# Side-chain swaps in a nanobody against an SRPBCC domain-containing protein

The target was an SRPBCC domain-containing protein from the Bacteroidota/Chlorobiota group.

Target sequence: MGSIRHILHINRNIEDVKSAILEKDHLISWYTNDITIKDIESNKMEFKFGDISATALITLDANIIEWKYVDSTFEMLIGNSLTFTLEEKENKTRVLAEQNGFDLESDMCANFNFSLGKYLESLRQYLQYGDKEGWGCEDYRS

Starting nanobody (numbered sequentially along the chain, as is the target): DVQLQESGGGLVQAGGSLRLSCAASGSILSMDTLGWWRQAPGKEREFVARIYLQNLIDLADSVKGRFTISIDSAENTLALQMNRLKPEDTAVYYCFAKNDNDYWGQGTQVTVSS

Structure prediction before any mutation:
Amino acid sequence: MGSIRHILHINRNIEDVKSAILEKDHLISWYTNDITIKDIESNKMEFKFGDISATALITLDANIIEWKYVDSTFEMLIGNSLTFTLEEKENKTRVLAEQNGFDLESDMCANFNFSLGKYLESLRQYLQYGDKEGWGCEDYRS
Amino acid sequence: DVQLQESGGGLVQAGGSLRLSCAASGSILSMDTLGWWRQAPGKEREFVARIYLQNLIDLADSVKGRFTISIDSAENTLALQMNRLKPEDTAVYYCFAKNDNDYWGQGTQVTVSS
């Protein structure tokens, strides 16, 4: 079992990057336009991509954001996490995204690797240029 | 359409404490993000503290250990407890709330004398 890892650099301060990853108002632009806050007191968000869904328990510890999956149409995600580790230098933010729980030799891992990379680029384009390329958005790249 | 009103600012000696309060005309619990920003003379507005989803707390490094942010849902207010104040904390402090729209208060002056 291993982790998919992506590093990207975003020309925005860390507070803007945190907001984009934590707030539904931003997530609907770069990730998916179909989000439900399940229980605001327990920090759960459900992300839907048509028939595909995942529900994450969201935590923030300093500059580390964790989406821990508690439910999903992909059963292998349950109990695993997508983690964003943020580092700011000179008003730019380095993002290390790590998604654990994969058999790195599997086609499933290869598919998630590409999809995660696609959505992380969507995040960068959204933050830097305001592009709205999330699933279900007009400019989504299918 | 949400109005935010700060109170509790004033003049305080270094090492002292102040508690800022922010009252909202709409439900504070309907907001995705709540927080405090500040602006010192001649500087840009800077982040101080915020709460995402009512309980994920983030604090600027310069105020960690000294400031505490909290929600009083019964009173529909956001609070900032500021302890061990320093002259560099002198600024206008703004309440912030966000859902589909951004809402800012008018600001309250905090002045810390040496």
């Amino acid at each position: 079992m291993g982790s998919i890892r992506h590093i990207l650099h975003i020309n925005r301060n860390i507070e803007d990057v945190k907001s984009a990853i934590l707030e539904k108002d931003h997530l609907i632009s770069w990730y998916t336009n179909d989000i439900t806050i399940k229980d605001i007191e327990s920090n759960k968000m459900e992300f839907k991509f048509g028939d595909i869904s995942a529900t994450a328990l969201i935590t923030l510890d300093a500059n580390i954001i964790e989406w821990k999956y508690v439910d999903s149409t992909f059963e292998m995600l349950i109990g695993n996490s997508l983690t964003f580790t943020l580092e700011e230098k000179e008003n730019k933010t380095r993002v290390l995204a790590e998604q654990n729980g994969f058999d790195l030799e599997s086609d499933m891992c290869a598919n998630f690797n590409f999809s995660l990379g696609k959505y992380l680029e969507s995040l960068r384009q959204y933050l830097q240029y305001g592009d709205k390329e999330g699933w279900g958005c007009e400019d989504y790249r299918s | 359409d949400v109005q935010l009103q700060e109170s509790g600012g004033g003049l305080v000696q270094a090492g002292g404490s102040l508690r800022l309060s922010c009252a909202a005309s709409g439900s504070i619990l309907s907001m995705d993000t709540l927080g405090w920003w500040r602006q010192a003379p001649g500087k840009e507005r800077e982040f101080v503290a915020r709460i995402y989803l009512q309980n994920l707390i983030d604090l600027a490094d310069s105020v960690k250990g000294r400031f505490t942010i909290s929600i009083d849902s019964a009173e529909n207010t956001l609070a900032l407890q500021m302890n061990r104040l320093k002259p560099e904390d002198t600024a206008v402090y703004y309440c912030f709330a966000k859902n589909d729209n951004d809402y800012w208060g008018q600001g309250t002056q905090v002045t810390v004398s040496s």

All structures and outcomes here were computed rather than measured, with each effect judged by comparing predicted interfaces.

## CDR2 and CDR1 along the target's Leu22 to Lys24

In the first candidate, the swap Tyr52→Asn in the nanobody's CDR2 greatly weakened predicted binding to the target. The tyrosine had rested against the target's Leu22, Glu23 and Leu60, and with asparagine the complex could not be modelled reliably. A short polar amide probably could not cover the two leucines as a broad aromatic ring did. The starting design remained the current lead.

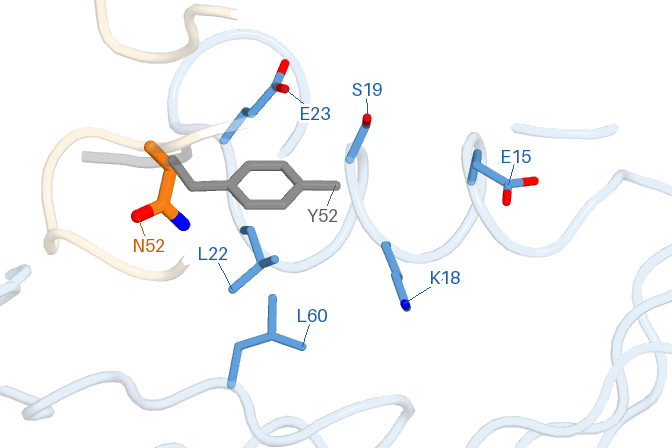
Tyr52→Asn overlaid on the earlier design's pose near the target's Leu22, Glu23 and Leu60, with the old side chain in gray, the new one in orange and target residues in blue. Dashes in these pictures mark polar contacts in a single prediction; the text counts only contacts that most of the models share.

Following Asp32→Tyr in CDR1, the complex showed improved binding in the prediction. The aspartate had only grazed the target's Ile37, whereas tyrosine settled against both Ile37 and Lys24. A carboxylate offers little to an isoleucine, while a ring can lie against it and along the carbon stem of a lysine, which likely explains the gain. This candidate became the current lead.

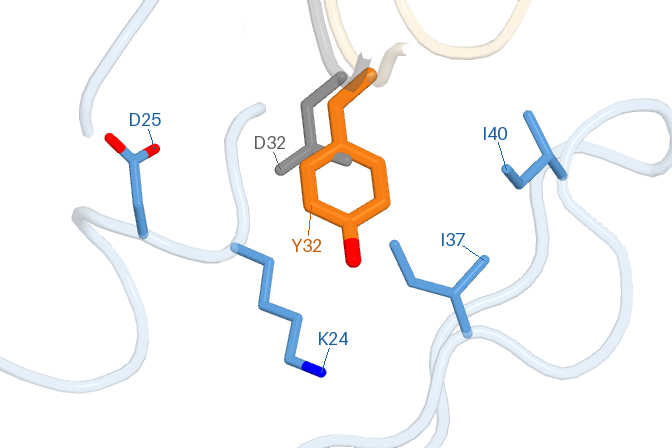
Asp32→Tyr with the target's Lys24, Asp25, Ile37 and Ile40.

## The target's strands and Glu23

The modelled interaction between the target and the Leu56→Ile variant suffered. In CDR2, leucine had lain across the target's Asn43, Ile58, Thr59 and Leu60, and isoleucine kept all but Thr59. Packing was also lost elsewhere, between the nanobody's Tyr32, Tyr52 and Lys98 and the target's Lys24, Leu60 and Glu23, respectively.

These side chains are isomers of similar hydrophobicity, so shape was the likely cause. Isoleucine branches right beside the backbone, which may have shifted how the nanobody sat. Leu56 stayed.

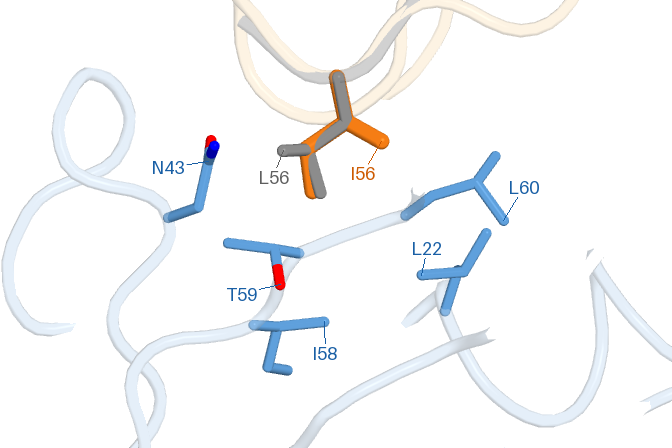
Leu56→Ile with the target's Asn43, Ile58, Thr59 and Leu60.

Leu53→Asp, also in CDR2, was predicted to weaken binding severely. Leucine had contacted the target's Asn43 and Met45, and the aspartate candidate gave no dependable binding arrangement. Putting a charge against methionine means stripping away its water with little in return, a plausible reason for the loss. The swap was dropped.

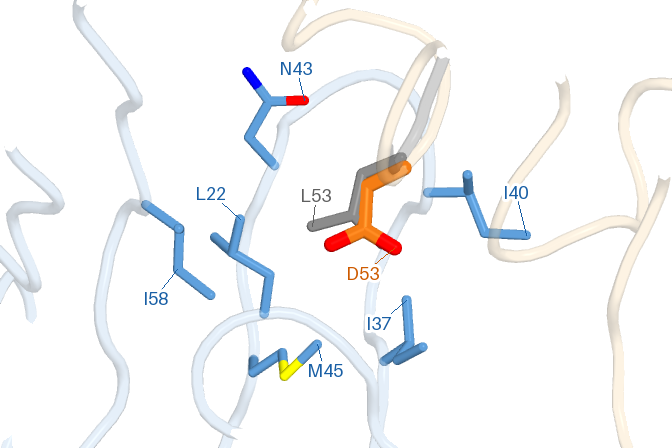
Leu53→Asp superimposed on the earlier design's pose, with the target's Ile40, Asn43, Met45 and Ile58.

Following Thr33→Arg in CDR1, the computed complex showed badly impaired binding. Threonine had both hydrogen-bonded to the target's Glu23 and packed against it. Arginine might seem a natural partner for glutamate, but this candidate could not be placed on the target with confidence. Where a short threonine already reached Glu23, there may have been no room for so long a side chain. The current lead kept Thr33.

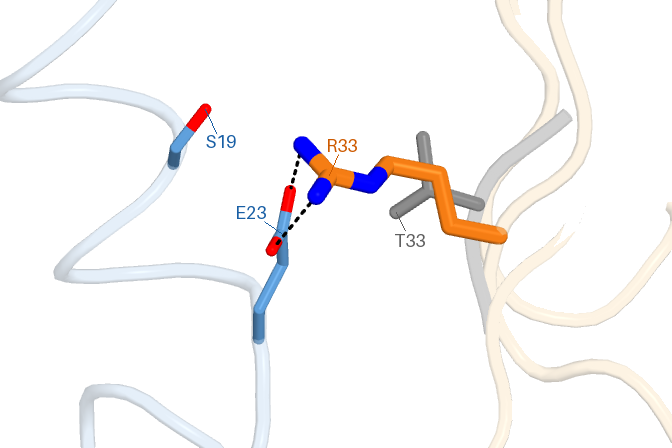
Thr33→Arg with the target's Ser19 and Glu23.

## Around the target's Ile40 and Asn43

The interaction between the target and the Leu53→Phe variant benefited, according to the prediction. Phenylalanine preserved leucine's contacts with the target's Asn43 and Met45 and also reached Ile40. The larger nonpolar ring appeared to cover this patch more fully, enough to outweigh the nanobody's Tyr32 losing touch with the target's Lys24 in this model. The current lead now carried Tyr32 and Phe53.

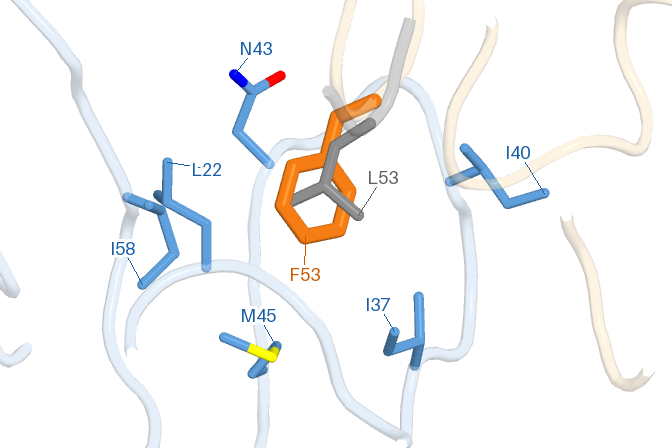
Leu53→Phe with the target's Ile37, Ile40, Asn43 and Met45.

Asn55→Ser in CDR2 left predicted binding essentially unchanged. Asparagine had hydrogen-bonded to the target's Asn43 and to the backbone of Glu41, and serine held on to Asn43 only. Meanwhile, the nanobody's Tyr52 gained a hydrogen bond to the target's Glu23, and its Leu56 stopped packing against Asn43. Either these changes balanced out or the Glu41 bond mattered little. A small polar residue evidently sufficed, but with nothing gained, Asn55 was retained.

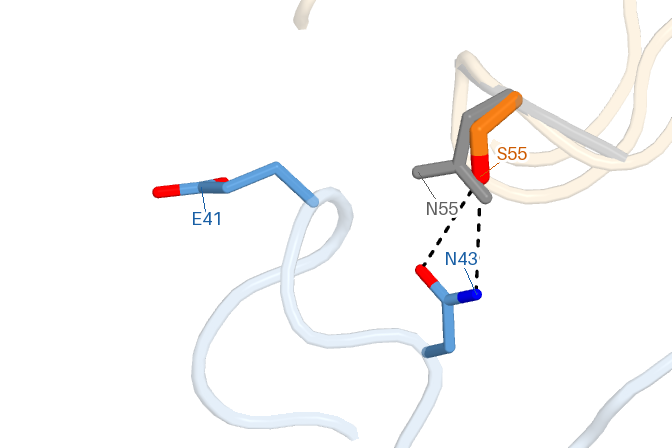
Asn55→Ser with the target's Glu41 and Asn43.

Following Ser30→Phe in CDR1, the complex showed impaired binding in the model. Serine had only brushed the target's Ile40, and phenylalanine did no more despite its size. The contacts did not explain the decline, though they showed that a nearby hydrophobic residue was no guarantee that a ring would find somewhere to pack. Ser30 stayed.

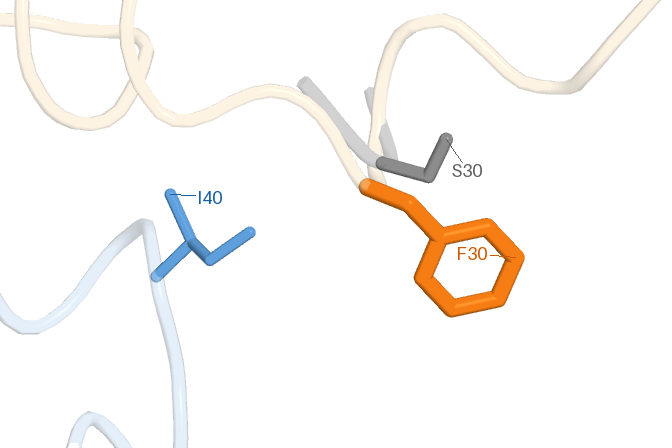
Ser30→Phe with the target's Ile40.

The predicted interaction between the target and the Phe53→Thr variant suffered heavily. The ring had spanned the target's Ile40, Asn43 and Met45, and without it no trustworthy complex emerged. Threonine is uncharged, so the earlier result with aspartate was probably not about charge alone. Both are short and polar, and their ranking well below leucine, with phenylalanine on top, suggested a need for nonpolar bulk. The current lead kept Phe53.

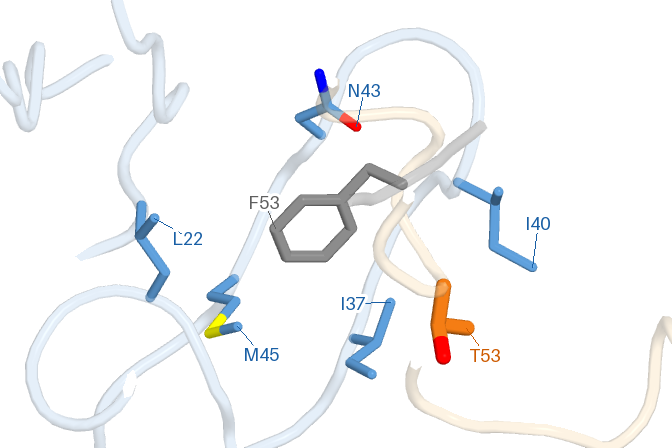
Phe53→Thr with the target's Ile37, Ile40, Asn43 and Met45.

## CDR2 facing the target's Leu60 and Asn43

Ile57→Phe made no real difference to computed binding. The nanobody's isoleucine had made only glancing contact with the target's Leu60, and the same was true of phenylalanine. The extra hydrophobic surface apparently had nothing on the target to cover, and the swap was not carried forward.

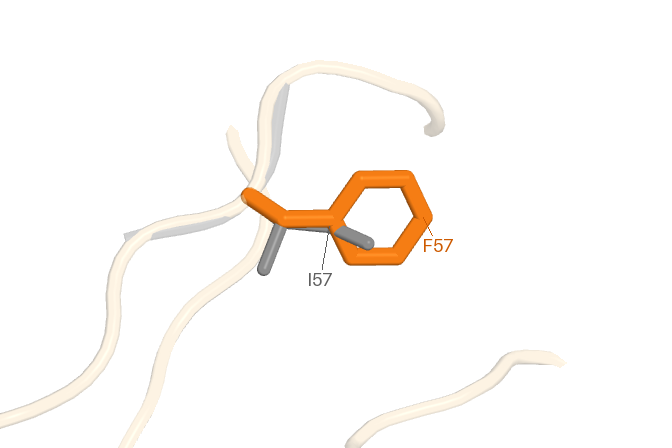
Ile57→Phe, with no target residue near enough to be drawn.

Following Ile57→Tyr, predicted binding was about the same as for the current lead. Tyrosine also just skimmed the target's Leu60, and its hydroxyl found no partner across the interface. The nanobody's Gln54 lost its packing against the target's Glu41, at no evident cost. Ile57 remained in place.

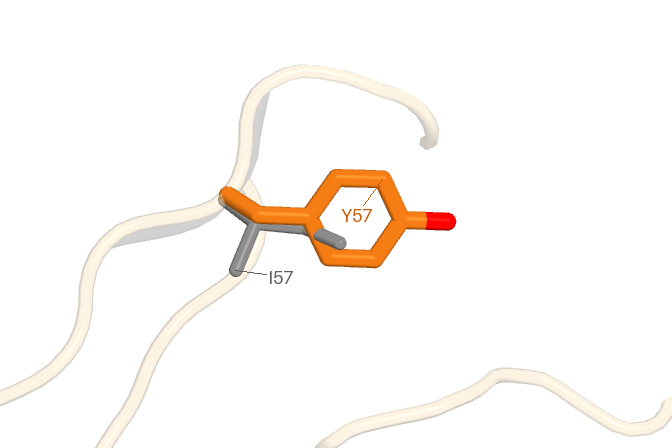
Ile57→Tyr, shown without target residues because none lies close enough.

The interaction between the target and the Leu56→Thr variant was predicted to suffer greatly. Leucine's fit against the target's Asn43, Ile58, Thr59 and Leu60 gave way to a model too uncertain to read contacts from. Threonine branches beside the backbone like isoleucine but is also smaller and more polar, which may be why its loss was the larger one. This candidate was set aside.

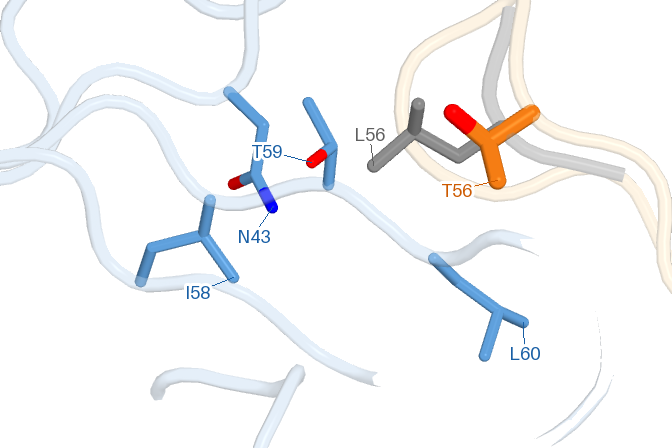
Leu56→Thr with the target's Asn43, Ile58, Thr59 and Leu60.

Leu56→Ser sharply weakened predicted binding. Again, no credible arrangement replaced the one in which leucine covered the target's Asn43 and its Ile58 to Leu60 strand. Serine is unbranched, so branching could not account for every loss at this position. Taken together, the variants suggested that the site needed both leucine's nonpolar bulk and its shape. The current lead kept Leu56.

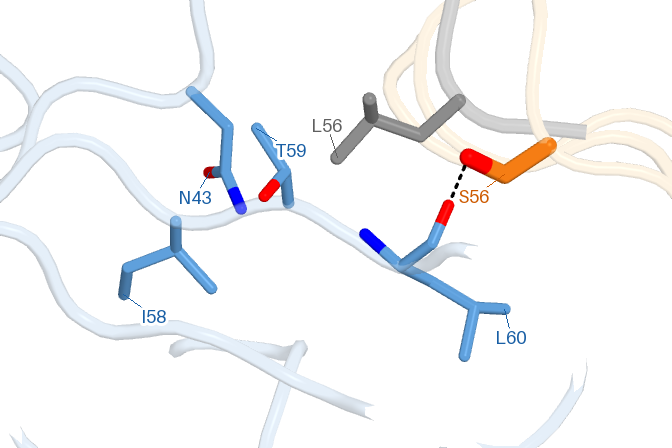
Leu56→Ser beside the target's Asn43 and the strand residues Ile58, Thr59 and Leu60.

Following Ile57→Thr, the modelled complex showed practically unchanged binding. Threonine, like isoleucine, hardly met the target's Leu60. The same residue had been very costly next door at position 56, a contrast that fits extended loops, where neighboring side chains often point in opposite directions. Position 57 seemed to lie largely outside the interface, and Ile57 was kept.

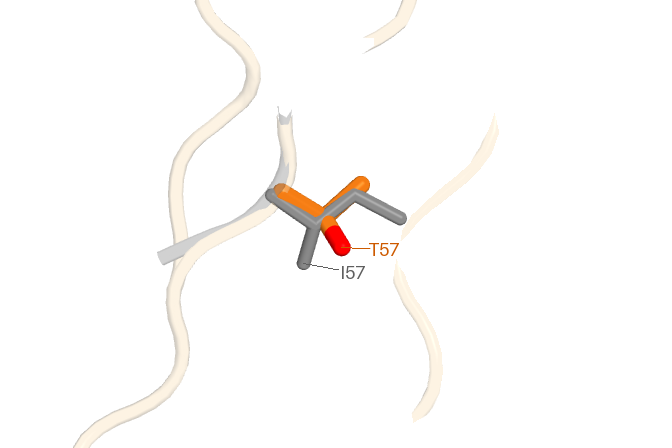
Ile57→Thr, with no target residue within drawing range.

The computed interaction between the target and the Asn55→Leu variant suffered severely. Asparagine had hydrogen-bonded to the target's Asn43 and the Glu41 backbone, and the leucine candidate did not settle into a reliable complex. Leucine is roughly the same shape as asparagine, but its side chain cannot form hydrogen bonds. Since serine had kept the Asn43 bond and been tolerated, this spot probably called for a compact polar group. Asn55 stayed.

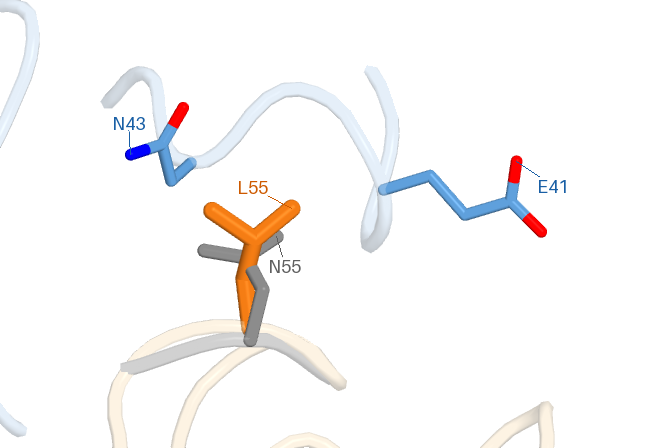
Asn55→Leu with the target's Glu41 and Asn43.

Tyr52→Phe greatly strengthened predicted binding to the target. Phenylalanine lay against the same target residues as tyrosine, namely Leu22, Glu23 and Leu60. The only other change was that the nanobody's Asp58 no longer packed against Leu60, so the contacts did not explain a gain this large.

One possibility was that tyrosine's hydroxyl, which made no hydrogen bond to the target in the current lead, was costly to bury. Phenylalanine would avoid that cost while keeping the ring that asparagine lacked. This candidate became the current lead.

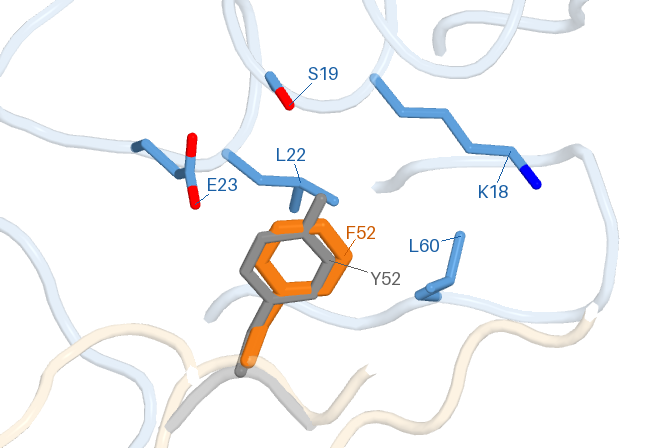
Tyr52→Phe with the target's Lys18, Ser19, Leu22, Glu23 and Leu60.

## The interface as a whole

The best design overall combined Asp32→Tyr, Leu53→Phe and Tyr52→Phe. Its interface was modelled with confidence, and it was predicted to bind far better than the starting nanobody.

Final sequence: DVQLQESGGGLVQAGGSLRLSCAASGSILSMYTLGWWRQAPGKEREFVARIFFQNLIDLADSVKGRFTISIDSAENTLALQMNRLKPEDTAVYYCFAKNDNDYWGQGTQVTVSS

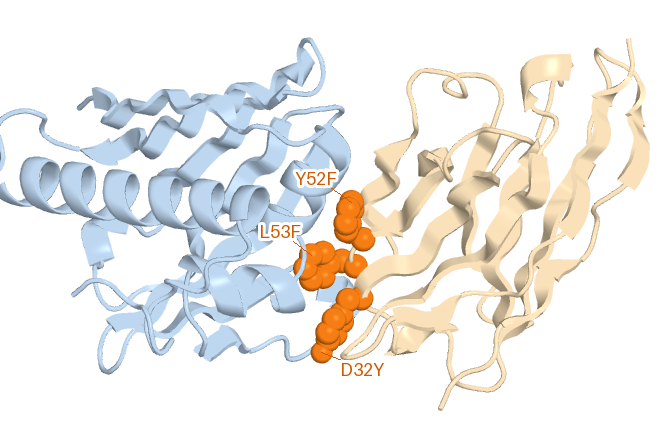
The whole final complex, with the target in pale blue, the nanobody in pale orange and the side chains that differ from the start as orange spheres.

The predictions favored a nonpolar core in the nanobody's CDR2. Position 52 did best with phenylalanine over the target's Leu22, Glu23 and Leu60. Position 53 also preferred phenylalanine, which in the final model touched the target's Ile37, Ile40, Asn43, Met45 and Ile58. Position 56 preferred leucine against the target's Asn43 and Ile58 to Leu60 strand. In CDR1, tyrosine at position 32 added packing against the target's Lys24 and Ile37.

Around that core, the predictions favored small hydrogen-bonding side chains: threonine at 33 for the target's Glu23, and asparagine or serine at 55 for its Asn43. The nanobody's Arg50 hydrogen-bonded to the target's Ser19 and Glu15 backbone, its Asp58 formed a salt bridge with Lys18, and its Lys98 paired with Glu23 and Asp25. Those three positions were never varied, so their importance remained untested.

Position 57 tolerated every swap tried and gained from none. What the predictions argued against was a short polar residue at 52, 53 or 56, isoleucine at 56, leucine at 55, arginine at 33 and phenylalanine at 30.